The target is the tRNA threonylcarbamoyladenosine biosynthesis protein TsaE from a Thermoleophilia bacterium.

Target sequence: MDAAHGSMTLRTLDETAMLGRALAEVLARGDLVLLRGEVGAGKTTLVRAVARGLGIADPIVSPTYLLAQRYQGRHPLLHIDAYRLSGADDEELGLLLDDAPDAVTMVEWPDALSAGLPPAQMAITIEILDSRERLLRFTSRPSRLTDLERHLGDLRDRYVHAAAERGGDT

Starting nanobody, numbered sequentially: QVQLQESGGGLVQPGGSLRLSCAASGDVPSIYEIGWYRQSPGKQRELVATITSSGRKKHVYSVKGRFTISRENAKNAWYLQMNSLKPEDTGVYYCHATDELGYQSWGQGTQVTVSS

Backbone model:
Amino acid sequence: MDAAHGSMTLRTLDETAMLGRALAEVLARGDLVLLRGEVGAGKTTLVRAVARGLGIADPIVSPTYLLAQRYQGRHPLLHIDAYRLSGADDEELGLLLDDAPDAVTMVEWPDALSAGLPPAQMAITIEILDSRERLLRFTSRPSRLTDLERHLGDLRDRYVHAAAERGGDT
Amino acid sequence: QVQLQESGGGLVQPGGSLRLSCAASGDVPSIYEIGWYRQSPGKQRELVATITSSGRKKHVYSVKGRFTISRENAKNAWYLQMNSLKPEDTGVYYCHATDELGYQSWGQGTQVTVSS
Repeated sequence: MDAAHGSMTLRTLDETAMLGRALAEVLARGDLVLLRGEVGAGKTTLVRAVARGLGIADPIVSPTYLLAQRYQGRHPLLHIDAYRLSGADDEELGLLLDDAPDAVTMVEWPDALSAGLPPAQMAITIEILDSRERLLRFTSRPSRLTDLERHLGDLRDRYVHAAAERGGDT
Repeated sequence: QVQLQESGGGLVQPGGSLRLSCAASGDVPSIYEIGWYRQSPGKQRELVATITSSGRKKHVYSVKGRFTISRENAKNAWYLQMNSLKPEDTGVYYCHATDELGYQSWGQGTQVTVSS
């Protein structure tokens, strides 16, 4: 199965909320979602938007000190922030992921994990374009991106299936 | 799926240089990290260097200053420039890719032999 790719820009918190609701419709229990982006790119804001789409009313805050937080919703949400997980061993990671089969799991800063994660259903990279605008890039395998597009409503006009191109300048 | 093919190995004298190439095909935009690994006879495969899609490079201590990993943006190709080669650098060199979702791919390897 080949991965699918997509991209879109977001400019406002209302647009992030719309995306979050759409993601909540296409994600299922057992799905692992990786969130990448610099500090301030909007990773936790996107987690909050998905949580609202899952019917979670709890405040969503960064779990950095606790490494993980679990919330109850239409699907349970497991929110992991690996920013400070440097040096975690396999046992610690196993404990964090123990509930992952029964939840939608969203991981911020996934590259900090030394033990590695199992392959994910979806990865989302958030690039800061300016003070308000973000470019989001999606990779999904098997693809959920056609289903995501169907749920985007007015955002659909900004959604683009990305051509198979190399990454940026690095 | 990403497919990887290494090239550029060969026989070289101590102190010499080689440039290994890794060509990628398939779902290349999904590649998050490329690494070079090597395996000497009777030993386990070991990391040599990595480069991420953002351009962050890492080299293991034994090759720092002698080897340089790089990427050529226009060609979907990655390189390992190997200078000041030593007999202990002898082995099969493998290109390795990790995609954005965590799936891994390996090339078939290219032999590097450093000998008088």

All structures and effects described here come from computation, not from experiment.

With Tyr32Ile in the binder's CDR1 and Leu101Tyr in CDR3, the modelled complex seems more loosely bound. Tyr32 lies against target Arg36 and hydrogen-bonds to target Asp111, a bond isoleucine cannot make. Leu101 nestles among target Ala120, Met122, Ala123, Thr139 and Arg141, where tyrosine may be too bulky. The variant has no reliable pose, and the starting design remains the baseline.

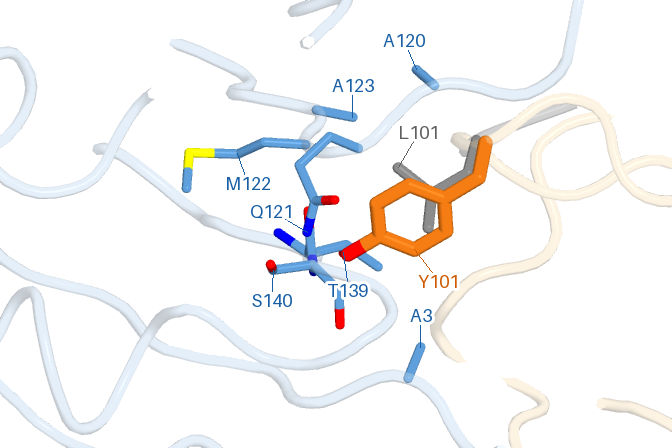
Leu101Tyr overlaid on the baseline pose near target Ala120, Met122 and Thr139, with the old side chain gray, the new one orange and target residues blue. In every panel, a dashed line is a polar contact in that particular model; a bond that most other predictions lack is treated as absent in the text.

For Ser54Gly in CDR2 and Gly102Ala in CDR3, predicted affinity is about level. Position 54 makes no lasting contact either way. Gly102 grazes target Pro119, and alanine, in a shifted pose, also brushes target Leu117 and Pro118. These light touches apparently add little, and neither mutation is kept.

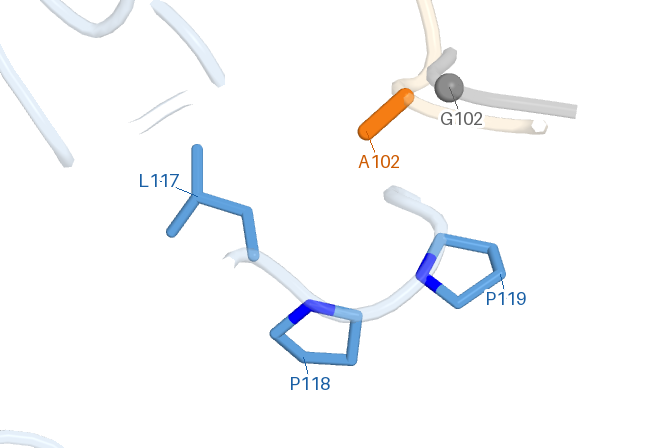
Gly102Ala beside target Leu117, Pro118 and Pro119.

As for Gly55His in CDR2 and Glu100Leu in CDR3, the binder is predicted to end up binding worse. Gly55 has no stable contact, but Glu100 hydrogen-bonds to target Thr139 and, through its backbone, to target Arg36. Leucine has no polar side chain to offer the threonine, which may explain the loss, though the new pose is uncertain.

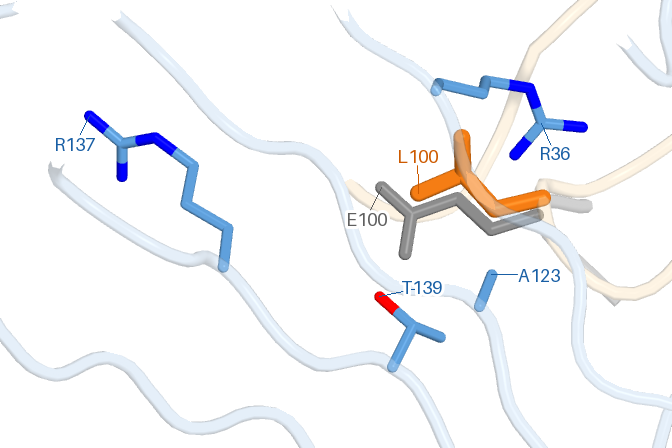
Glu100Leu near target Arg36 and Thr139.

If Leu101Asp and Tyr103Asn are made in CDR3, the binder is expected to bind worse. Aspartate would put a charge into Leu101's largely nonpolar site, while asparagine lacks the ring that Tyr103 rests on target Pro119 and Arg141. No dependable pose emerges, and the baseline stands.

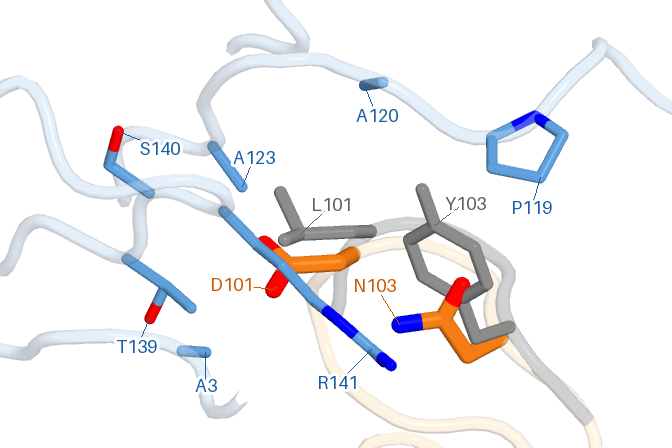
Leu101Asp and Tyr103Asn overlaid on the baseline pose near target Pro119, Ala120 and Arg141.

Taken together, Ser53Asn in CDR2 and Gly102Val in CDR3 appear to favor binding in the model. Position 53 has no persistent contact before or after. Valine reaches beyond target Pro119 to graze Leu34, Arg36, Leu117 and Pro118, a mostly nonpolar patch suited to its methyl groups. The pose shifts: binder Leu101 and Tyr103 now meet target Met1, and binder Gln104 hydrogen-bonds to the backbone of target Ala115. This reseating may explain the gain, and both mutations enter the baseline.

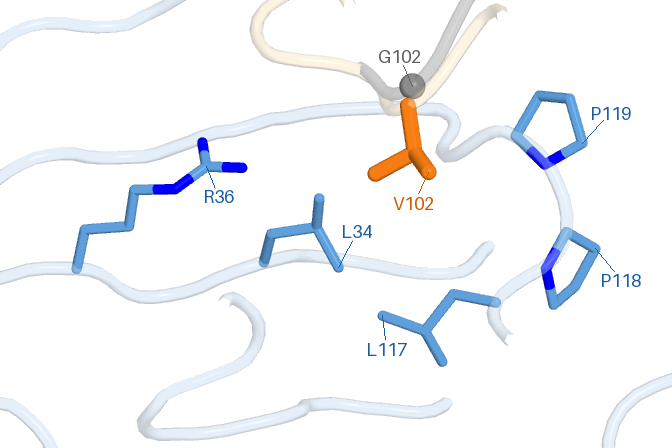
Gly102Val among target Leu34, Arg36, Leu117, Pro118 and Pro119.

What Tyr32Trp and the CDR3 mutation Gln104Val do to predicted binding is weaken it greatly. Tryptophan is aromatic but lacks tyrosine's hydroxyl for target Asp111, and valine cannot reproduce glutamine's side-chain hydrogen bonding at target Ala115. Either loss could matter, and the variant cannot be placed with confidence.

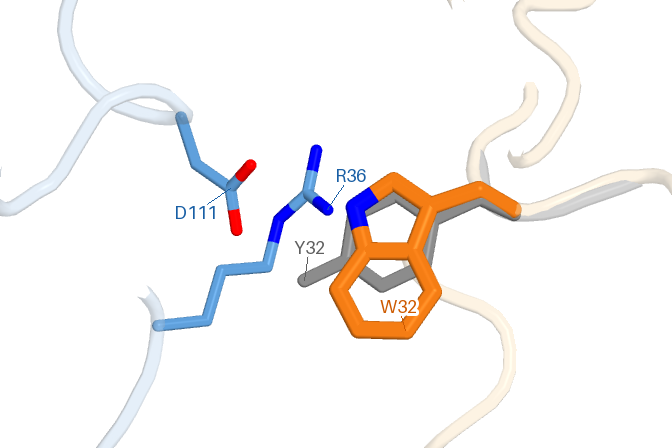
Tyr32Trp overlaid on the baseline pose beside target Arg36 and Asp111.

With Val28Thr in CDR1 and Val102Gly, the computed complex seems more loosely bound. Val28 has no regular partner on the target. Glycine at 102 gives up the light contacts around target Leu117 and may loosen the loop, but the uncertain pose and the second mutation leave that unproven. Val102 stays.

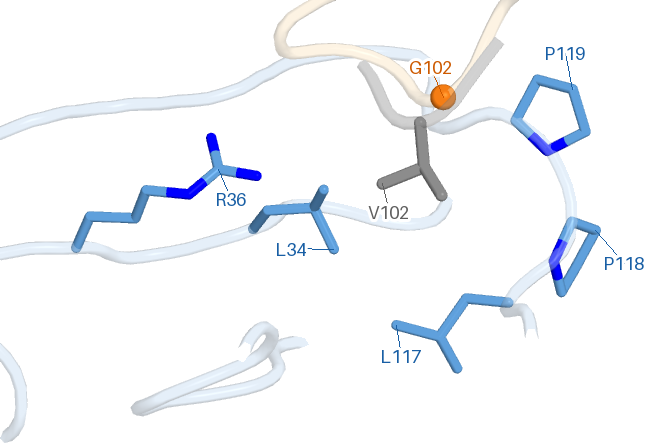
Val102Gly near target Leu34, Leu117 and Pro119.

For Pro29Trp in CDR1 and Tyr103Trp, predicted affinity falls sharply. Pro29 only skims target Arg166 and Gly167, whereas Tyr103 sits against target Met1 and Pro119. The larger rings may not fit, or losing proline may reshape CDR1. No trustworthy pose settles the question.

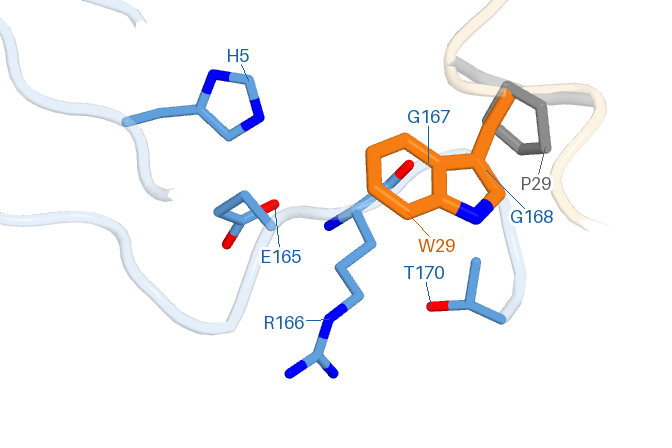
Pro29Trp overlaid on the baseline pose near target Arg166 and Gly167.

As for Glu33Met in CDR1 and Asp99Thr in CDR3, the binder is predicted to end up binding far better. Glu33 makes no sustained contact, while methionine settles against target Asp111. Thr99 gives up aspartate's faint touch on target Met1. Removing two negative charges, one near an acidic target residue, plausibly helps, although their shares cannot be separated.

Nearby, binder Leu101 gains contact with target Ser140, Val102 presses against target Leu117, and Tyr103 hydrogen-bonds to target Arg141. Leu101's contact with target Met1 and Gln104's bond to target Ala115 disappear. Both mutations join the baseline.

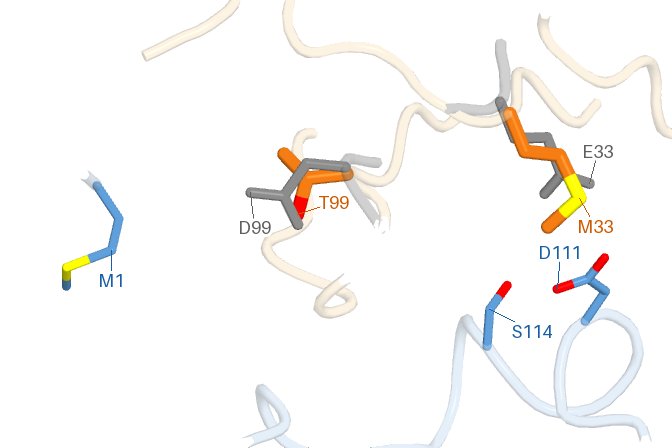
Glu33Met and Asp99Thr with target Met1, Asp111 and Ser114.

If Lys57Thr in CDR2 and Val102Ala are made, the binder is expected to bind about equally well. Position 57 forms no consistent contact in either version. Alanine trades valine's packing on target Ser114 and Leu117 for lighter touches, and binder Gln104 regains its bond to target Ala115. Valine's full bulk therefore seems dispensable here, but the baseline is unchanged.

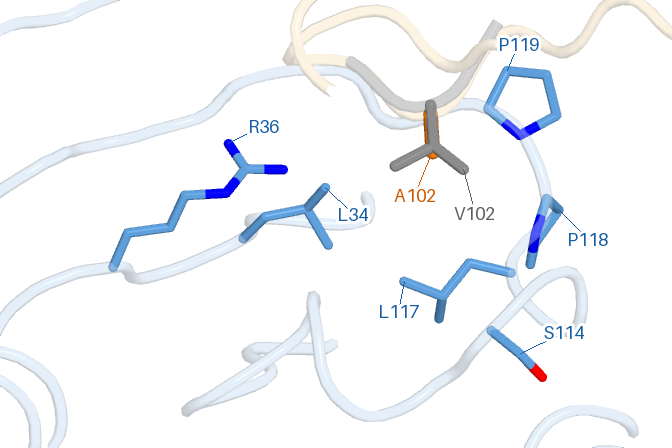
Val102Ala near target Leu34, Ser114, Leu117 and Pro119.

Taken as a pair, Glu100Pro and Tyr103Asn appear to disfavor binding strongly in the model. Proline constrains the backbone that bonds to target Arg36 and has no polar group for target Thr139. Asparagine is probably too short to span target Met1, Pro119 and Arg141 as tyrosine does. The resulting pose is unreliable.

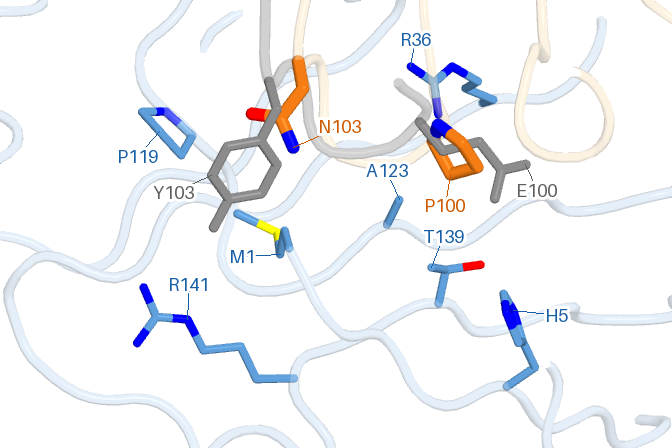
Glu100Pro and Tyr103Asn near target Arg36, Pro119, Thr139 and Arg141.

What Glu100Tyr and Tyr103Met do to predicted binding is weaken it severely, with no convincing pose. A rigid ring may fit poorly where glutamate meets target Thr139. Methionine keeps nonpolar bulk at 103 but lacks both the flat ring for target Pro119 and the hydroxyl for target Arg141.

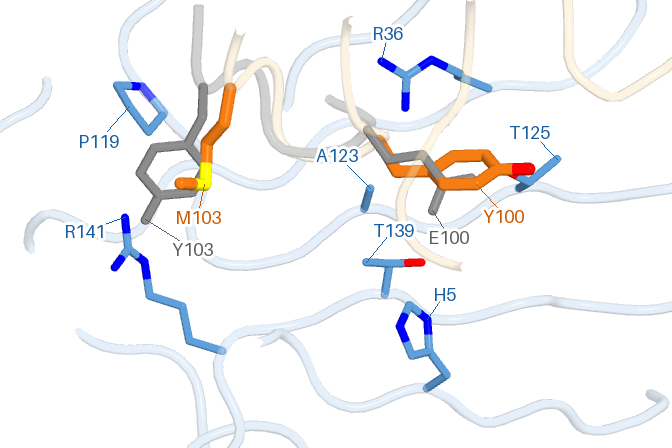
Glu100Tyr and Tyr103Met near target Pro119, Thr139 and Arg141.

With Tyr32Lys and Tyr103Lys, the modelled complex seems far more loosely bound. Lysine at 32 could in principle pair with target Asp111, but both lysines would also lie near target arginines, Arg36 and Arg141. Lost ring packing and charge repulsion are plausible causes, though the binder's placement is unresolved.

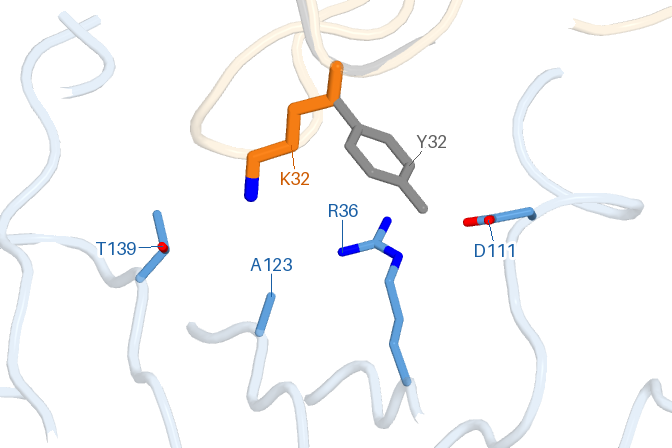
Tyr32Lys overlaid on the baseline pose near target Arg36 and Asp111.

For Pro29Ala and Leu101Phe, predicted affinity drops steeply and no firm pose is found. Pro29 has no steady contact in this baseline, though it may help shape CDR1. Leu101 fits among target Ala120, Met122, Ala123, Thr139 and Ser140, with a backbone-to-backbone hydrogen bond to Ala120. Phenylalanine is also hydrophobic, so shape may be the obstacle.

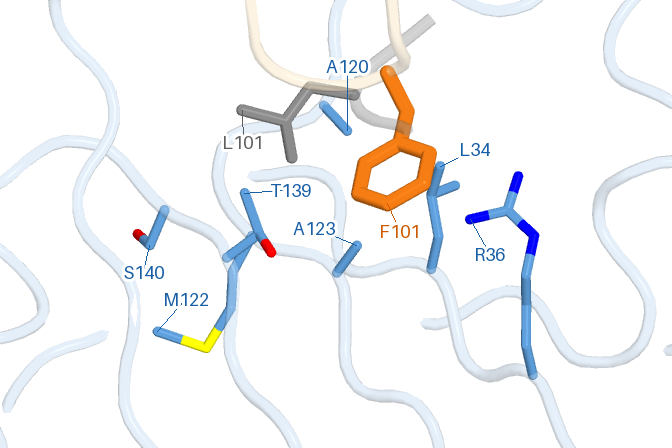
Leu101Phe among target Ala120, Met122, Ala123, Thr139 and Ser140.

As for Tyr32Glu and Tyr103Asn, the binder is predicted to end up binding far worse. Glutamate would bring a negative charge toward target Asp111, tyrosine's hydrogen-bond partner, while asparagine again removes the ring from target Met1 and Pro119. Without a credible pose, these remain inferences.

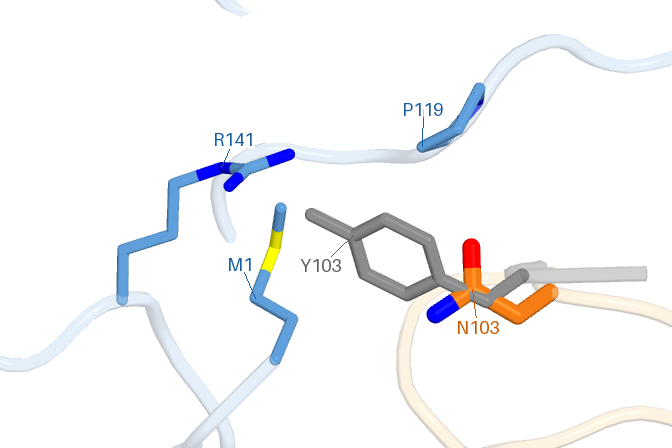
Tyr103Asn near target Met1, Pro119 and Arg141.

If Ser30Asn and Met33Arg are made in CDR1, the binder is expected to bind far worse. Asn30 brushes target Met1, where serine had no lasting contact, and binder Gln104 recovers its bond to target Ala115. Arginine only grazes target Asp111 and forms no salt bridge. Losing methionine's packing may outweigh any charge attraction, though the contacts hardly explain so large a drop.

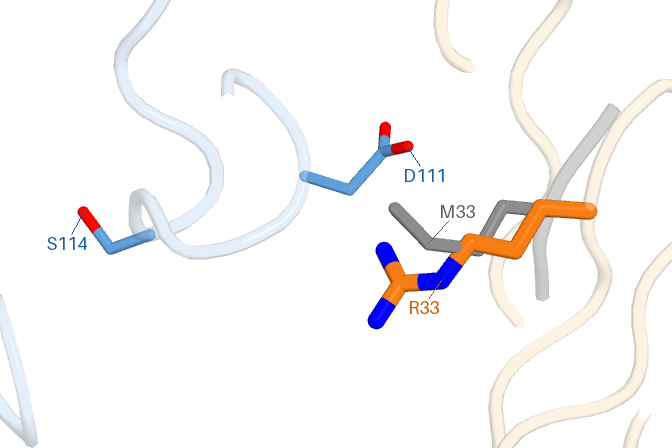
Met33Arg beside target Asp111 and Ser114.

Taken together, Leu101Phe and Tyr103Ser appear to disfavor binding heavily in the model, leaving no well-defined pose. Phenylalanine may again crowd the site by target Met122, and serine, despite its hydroxyl, is probably too short to reach target Arg141 or cover Pro119. Neither is kept.

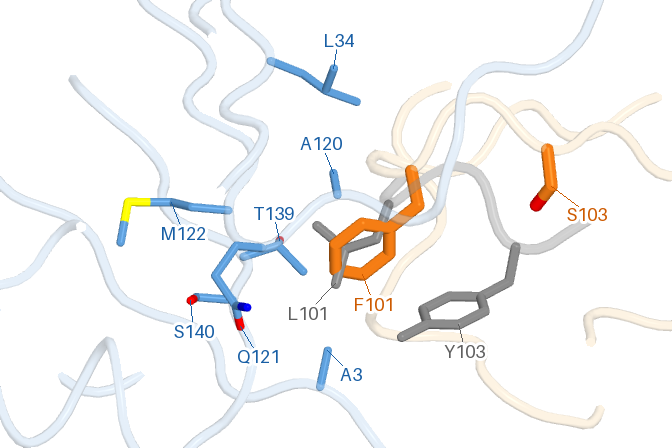
Leu101Phe and Tyr103Ser, with target Ala120, Met122, Thr139 and Ser140.

The best design carries Glu33Met, Ser53Asn, Asp99Thr and Gly102Val. It is predicted to bind far better than the start, with moderate confidence in its interface.

Final sequence: QVQLQESGGGLVQPGGSLRLSCAASGDVPSIYMIGWYRQSPGKQRELVATITNSGRKKHVYSVKGRFTISRENAKNAWYLQMNSLKPEDTGVYYCHATTELVYQSWGQGTQVTVSS

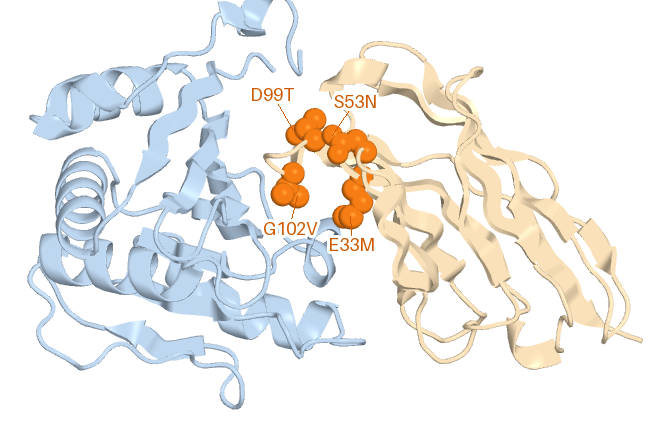
The whole final complex, with the target pale blue, the binder pale orange and the changed side chains as orange spheres.

Because every step changes two residues, the preferences at single positions are inferred. The predictions favor an interface carried by binder Tyr32 and CDR3 positions 100 to 104. They favor tyrosine at 32 and 103, combining ring packing with hydrogen bonds to target Asp111 and Arg141 respectively. Position 100 suits glutamate, bonded to target Thr139, and 101 suits a leucine-sized hydrophobe by target Met122. Position 102 accepts valine or alanine near target Leu117, and Gln104 bonds to the target backbone at Ser114 and Leu117. Uncharged residues are favored at 33 and 99, with Met33 lying against target Asp111.

The binder's framework adds support that no step tests: Arg45 forms a salt bridge with target Asp90, while Tyr37 and Trp106 join CDR3's His96 against target Ala115.

The predictions argue against replacing either Tyr32 or Tyr103, even with tryptophan, against aromatic or acidic residues at 101, against leucine, proline or tyrosine at 100, and against a charge at 33.